Nanobody variants against a bacterial CinA C-terminal domain-containing protein

Target, a bacterial CinA C-terminal domain-containing protein: MADRVIRNLAERLGAAFSGAKITLAVAESCTGGSLCAAITEIPGSSVYFLGGVVAYHNEVKTRELGVPEELIRSVGAVSEPAAIALADGVRRRFGADAGVGVTGIAGPGGGSPEKPVGTVCLGISADGVRHSGRRKFSGDRESVRGQAVAWALTELLLRVRAVGGETK

Starting nanobody (numbered sequentially, not by an antibody scheme): EVQLVESGGGLVQPGRSLTLSCAASGFTSDGDFDGWYRQAPGKQRELVAAIWSGSTHYADSVKGRFTISRDNAKNSIYLQMNSLRPEDTALYYCARGPALGTSWRSLVWGQGTQVTVSS

In silico complex, binder last:
Amino acid sequence: MADRVIRNLAERLGAAFSGAKITLAVAESCTGGSLCAAITEIPGSSVYFLGGVVAYHNEVKTRELGVPEELIRSVGAVSEPAAIALADGVRRRFGADAGVGVTGIAGPGGGSPEKPVGTVCLGISADGVRHSGRRKFSGDRESVRGQAVAWALTELLLRVRAVGGETK
Amino acid sequence: EVQLVESGGGLVQPGRSLTLSCAASGFTSDGDFDGWYRQAPGKQRELVAAIWSGSTHYADSVKGRFTISRDNAKNSIYLQMNSLRPEDTALYYCARGPALGTSWRSLVWGQGTQVTVSS
């Protein structure tokens, strides 16, 4: 069920990004590469998808994607500002038109009262425009990760369709 | 010796504007991260705005009202504060972080400049 939904979103994403001639780079943390995997499952994804980084440890976020250590210390790695910084960093690193950053707490541990297990933050960066969000997903680790992937694909699709014009 | 010196604080009425300045001296290179922090009485110091590499960040409470900028020629960092509210009352600090790709280090802090917003 979830795989079918994710596959459908990835197919629609590919059509939209390819049609708009917009390239994409991905930064993942809690999803562990699953977002990149979902995108590349669709044949022809290399037309728009340039690549991604699994920035799992905070040090990798800083060293590979330029997320300042002090930003992470101040607002945490699971935060909308960190997700935007990941999106900015991966976009610049790959020379993509758009970047997406996903960071969160998939569980079963790692939560806090302020950021319980299931908290996921998303950042999207394109040409000076930034979008971010935060959600709390229910379920086990696999379910949280899958929901985060579906959410990221959905938000990317909405943004690229807005750039490419409104249907009707 | 490295130094950050804040200026521009003061007493202002709600709805008015203020520009804070932070003069940097003694640095051999720019840091990765320049930030403005504030600490209200009885509260923890919080990040208000940051600038690094072509990215900026603002705390939710100041988005749309405050703007951080950097002038490398003058070795200065600025915080433009518009539409000031009583809850913006705090001691404001400038901070600069270390270069990217080195071992993690503490921020260099200024002494702070007081901003008071009241009728």

All structures are computer models, and the effects on binding are predicted from them rather than measured.

The first variant makes the edit Phe33→Thr in CDR1 of the starting nanobody, the initial parent sequence. Phe33 rests against target Pro68, Glu70 and Leu71. Predicted binding is greatly reduced. The variant has no reliable modelled pose, plausibly because a small polar side chain cannot cover the surface that the ring does.

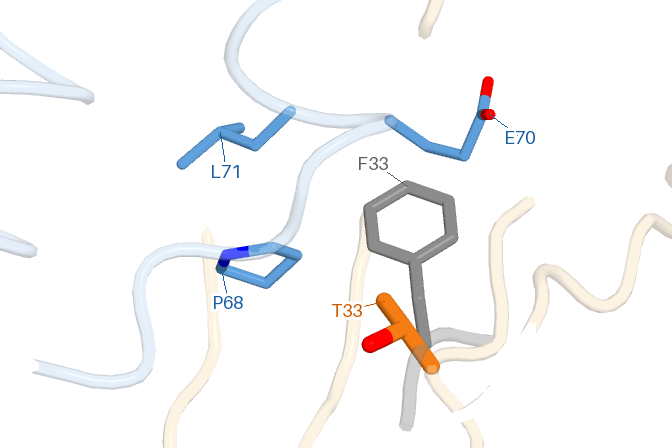
Phe33→Thr overlaid on the parent pose near Pro68, Glu70 and Leu71, with the old side chain gray, the new one orange and target residues blue. Throughout, dashed lines are the polar contacts of just the one model drawn; some don't hold up in repeat predictions, and the text doesn't count them.

Phe33→Arg/Leu107→Ile replaces the same ring along with a CDR3 leucine that touches target Glu70. This variant scores far below the parent sequence and cannot be placed with confidence. Arginine may suit the nonpolar proline and leucine poorly despite the nearby glutamate, but the two edits cannot be judged separately.

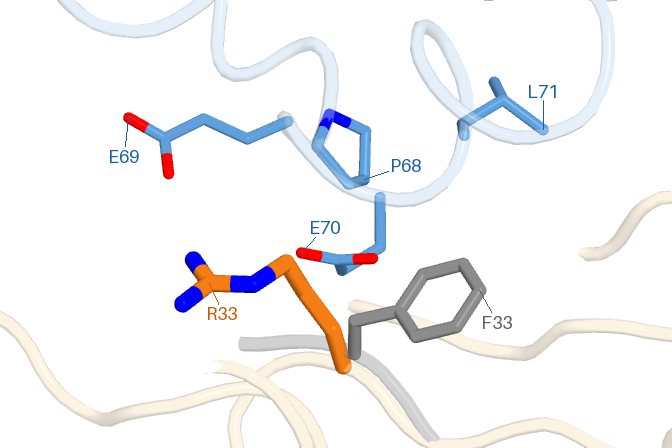
Phe33→Arg overlaid on the parent pose, with target Pro68, Glu69, Glu70 and Leu71.

Phe33→Val offers a small hydrophobic side chain to target Pro68, Glu70 and Leu71. It is predicted to be very damaging, and the pose is again uncertain. Nonpolar character alone seems insufficient here, which suggests that the ring's size and flat face matter.

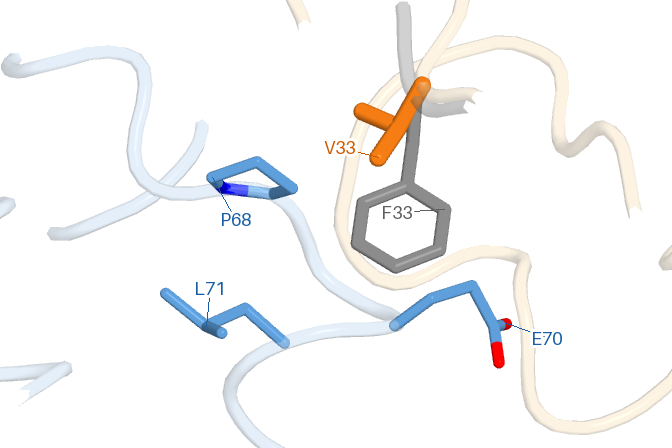
Phe33→Val overlaid on the parent pose, with target Pro68, Glu70 and Leu71.

Thr102→Ser trims a CDR3 residue that has no consistent contact with the target. Predicted binding is essentially unchanged, and Thr102 stays. Serine makes no lasting contact either, which probably explains the indifference, although a hydrogen bond from binder Ser55 to target Arg92 drops out elsewhere.

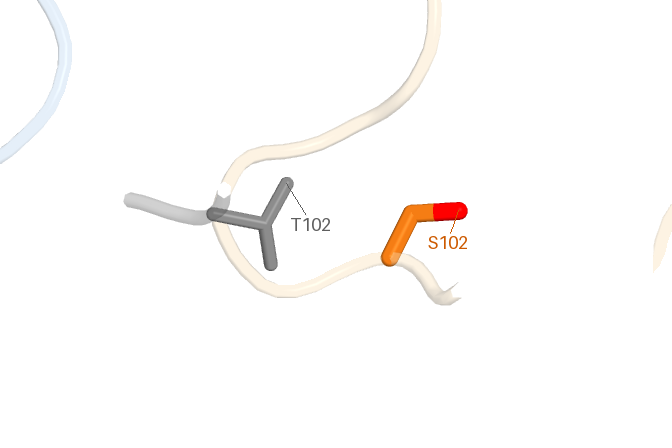
Thr102→Ser with the parent overlaid on the variant's pose and no target residue near enough to draw.

Ala99→Ile enlarges another CDR3 residue without a steady partner on the target. The variant scores above the parent sequence and takes its place. Ile99 lies against target Thr62, Gly66 and Pro68, and its backbone hydrogen-bonds to that of Glu69. Binder Tyr37 gains packing and a hydrogen bond with target Glu70, while binder Trp52 gains a hydrogen bond to the target's Gly66 backbone. The larger side chain probably fills a gap and helps seat the surrounding interface.

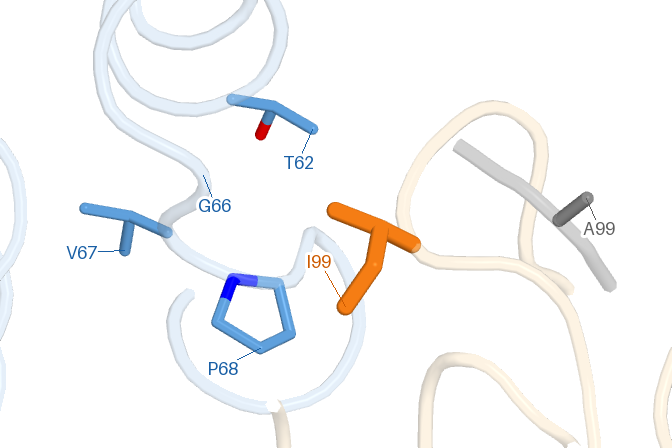
Ala99→Ile with the parent overlaid on the variant's pose, beside target Thr62, Gly66, Val67 and Pro68.

In CDR2, Gly54→Tyr adds a ring where glycine only grazes target Arg92. The edit is predicted to be tolerated, with no clear gain, and is not kept. Tyr54 leans on Arg92, and binder Trp52 and Trp104 pick up contacts with target Ala85 and Arg73, respectively. These added contacts do not explain the neutral result.

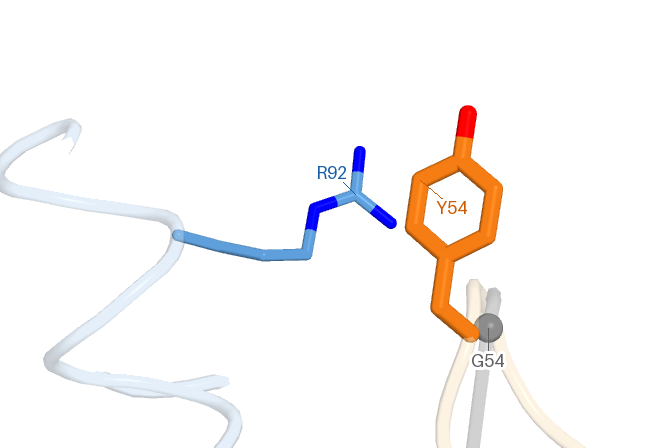
Gly54→Tyr beside target Arg92.

Gly101→Leu alters a CDR3 residue whose backbone hydrogen-bonds to target Glu69. Predicted binding is greatly improved, and Leu101 joins Ile99 in the parent sequence. The hydrogen bond survives, and the new side chain lies along target Glu69 and Arg73. Both are charged at their tips but have nonpolar stems, which leucine probably covers. Replacing glycine may also steady the loop.

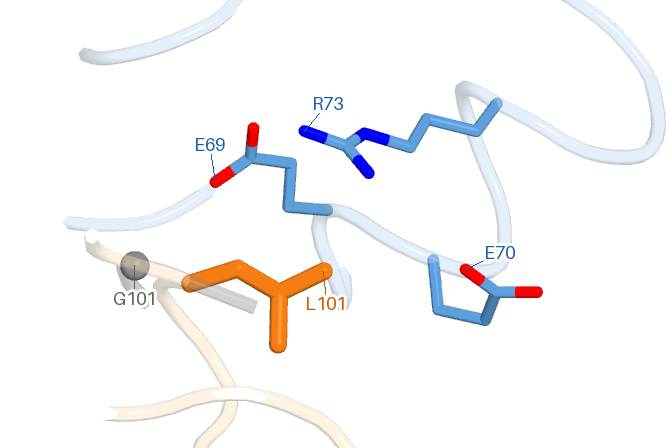
Gly101→Leu with target Glu69, Glu70 and Arg73.

Trp52→Arg replaces the CDR2 residue that hydrogen-bonds to the target's Gly66 backbone and touches its Pro68, Leu71 and Ala85. The variant scores far below the parent sequence, and no dependable pose emerges. Arginine can donate hydrogen bonds too, but a flexible, charged chain is probably a poor match for this nonpolar patch.

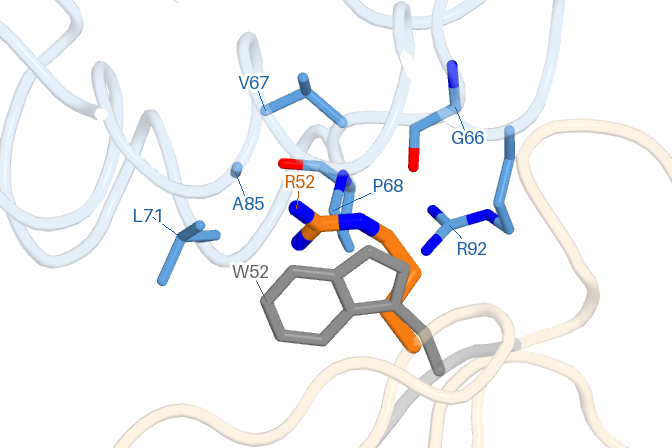
Trp52→Arg overlaid on the parent pose, with target residues including Gly66, Pro68, Leu71 and Ala85.

Phe33→Gln/Leu100→Lys changes the CDR1 ring, now against target Pro68 and Glu70, and a CDR3 leucine against target Thr62 and Arg63. Together the edits are predicted to be severely damaging, and they leave the binding geometry unresolved. Loss of the ring would fit the earlier results at position 33, but the lysine's share is unknown.

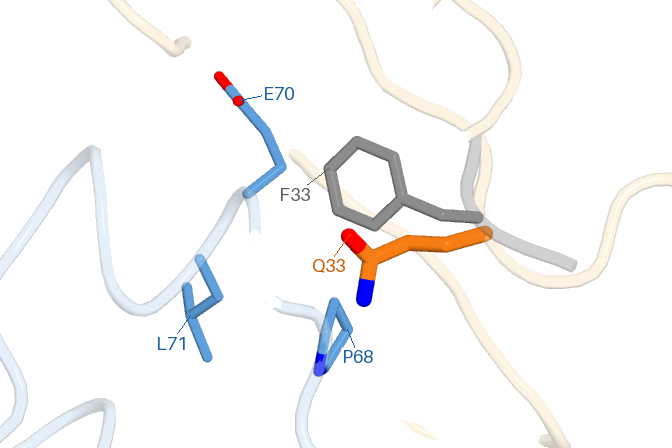
Phe33→Gln overlaid on the parent pose, with target Pro68, Glu70 and Leu71.

Ser55→Asn lengthens a CDR2 side chain that sits against target Asp88 and hydrogen-bonds to both Asp88 and Arg92. Predicted binding is reduced, so serine remains. Asn55 keeps the Asp88 contacts but bonds to target Arg130 instead of Arg92. The short hydroxyl may simply fit the spacing of Asp88 and Arg92 better.

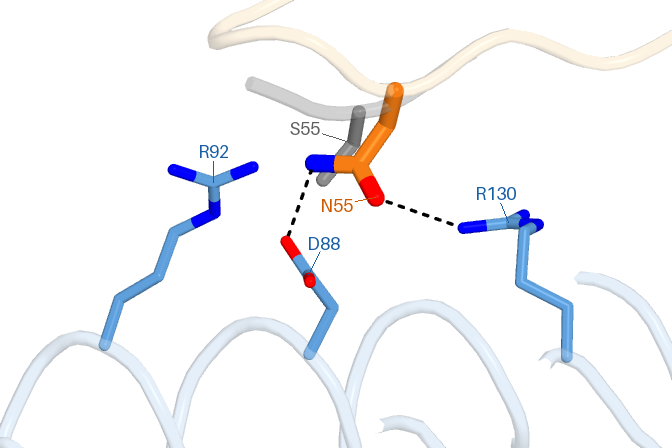
Ser55→Asn with target Asp88, Arg92 and Arg130.

Ser53→Tyr/His57→Tyr edits CDR2 where Ser53 just brushes target Arg92 and His57 contacts target Leu71 and Pro81. The pair is predicted to be advantageous, and both edits enter the parent sequence. Tyr53 rests on Arg92, while Tyr57 keeps the histidine's contacts and also reaches target Val75. Broader packing is the likely reason, though neither tyrosine can be credited alone.

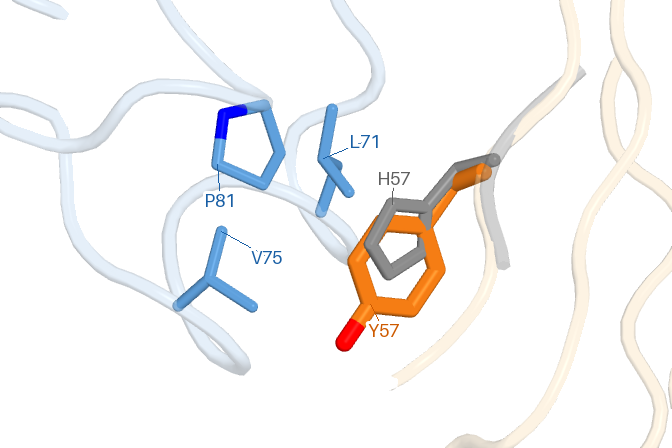
His57→Tyr with target Leu71, Val75 and Pro81.

Tyr53→Gln/Tyr57→Trp exchanges both of those rings, the first on target Arg92 and the second on Leu71, Val75 and Pro81. Predicted binding is sharply reduced, and the tyrosines stay. Gln53 hydrogen-bonds to Arg92 through its backbone and side chain, Trp57 touches the same residues as Tyr57, and binder Leu47 loses contact with target Ser74. Hydrogen bonds may be a poor substitute for the ring at 53, or the bulkier tryptophan may shift the framework; this variant cannot distinguish the two.

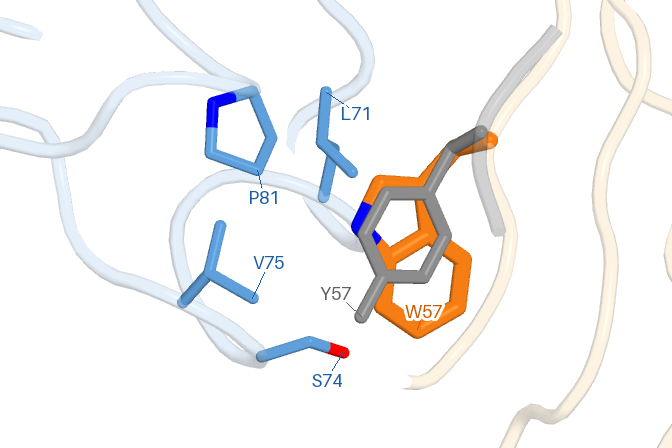
Tyr57→Trp with target Leu71, Ser74, Val75 and Pro81.

Trp52→Ile puts an aliphatic side chain where the indole meets target Gly66, Pro68, Leu71 and Ala85. The edit is predicted to be highly damaging, and the variant finds no convincing placement. Isoleucine is smaller and has no side-chain hydrogen-bond donor. Taken with the arginine result, this suggests that the site favors a broad ring and a donor together.

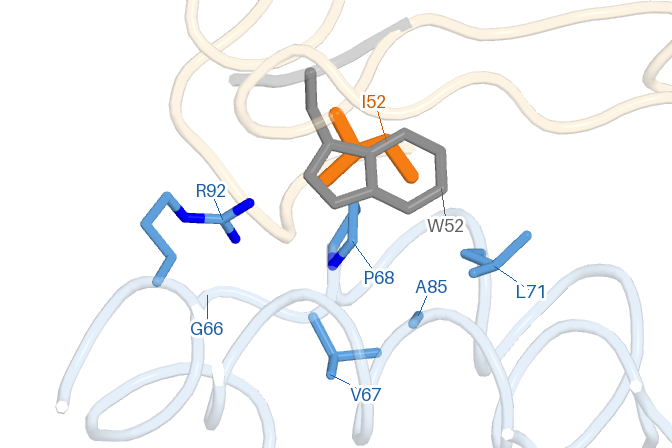
Trp52→Ile overlaid on the parent pose, with target residues including Gly66, Pro68, Leu71 and Ala85.

Ile99→Phe changes the CDR3 residue that touches target Thr62, Gly66 and Pro68 and shares a backbone hydrogen bond with Glu69. The result scores far below the parent sequence. Phe99 retains that bond and the Gly66 and Pro68 contacts but loses Thr62. Since isoleucine also outranks alanine, the space probably suits a medium-sized, branched side chain.

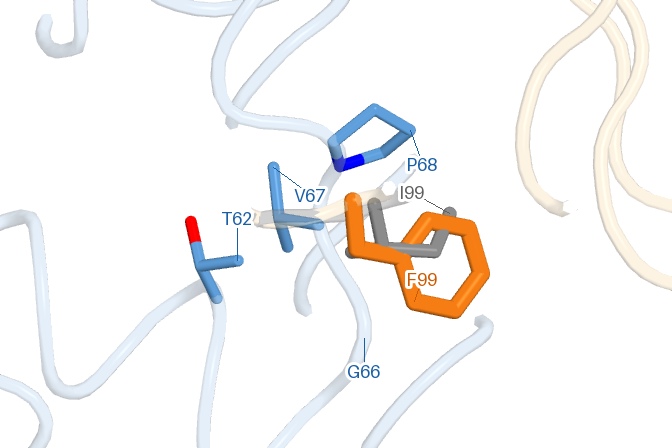
Ile99→Phe with target Thr62, Gly66, Val67 and Pro68.

Ser55→Asp introduces a negative charge where serine hydrogen-bonds to target Asp88 and Arg92. Predicted binding is greatly reduced. Asp55 forms salt bridges with target Arg92 and Arg130 but sits close to the likewise negative Asp88, and binder Trp52 loses its contact with target Ala85. Repulsion between the carboxylates probably outweighs the salt bridges.

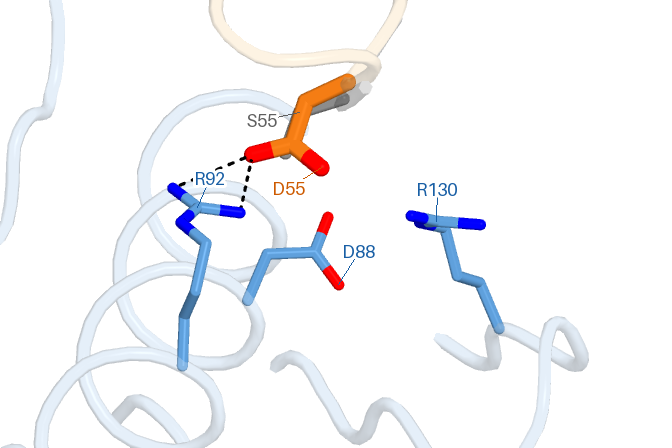
Ser55→Asp with target Asp88, Arg92 and Arg130.

The best design overall carries Ser53→Tyr/His57→Tyr/Ala99→Ile/Gly101→Leu. It scores far above the starting nanobody, and its interface is predicted with confidence.

Final sequence: EVQLVESGGGLVQPGRSLTLSCAASGFTSDGDFDGWYRQAPGKQRELVAAIWYGSTYYADSVKGRFTISRDNAKNSIYLQMNSLRPEDTALYYCARGPILLTSWRSLVWGQGTQVTVSS

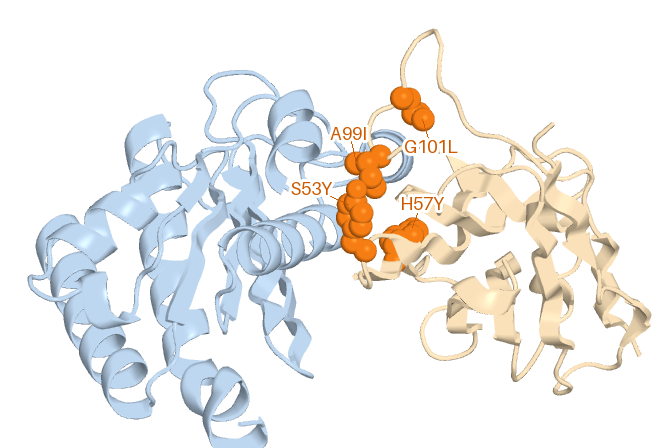
The whole final complex, with the target pale blue, the binder pale orange and side chains that differ from the start as orange spheres.

Against this target, the predictions favor aromatic coverage of the patch around its Pro68 and Leu71, supplied by binder Phe33 and Trp52, with the tryptophan also bonding to the target's Gly66 backbone. In CDR3 they favor aliphatic side chains: Ile99 against target Thr62, Gly66 and Pro68, and Leu101 along target Glu69, each with a backbone hydrogen bond to that glutamate. In CDR2 they favor a small, neutral Ser55 between target Asp88 and Arg92, together with the pair of Tyr53 on target Arg92 and Tyr57 on target Leu71, Val75 and Pro81. The edits tried at binder positions 54 and 102 make little difference. The predictions argue against nonaromatic residues at 33 or 52, phenylalanine at 99, Gln53 combined with Trp57, and asparagine or especially aspartate at 55.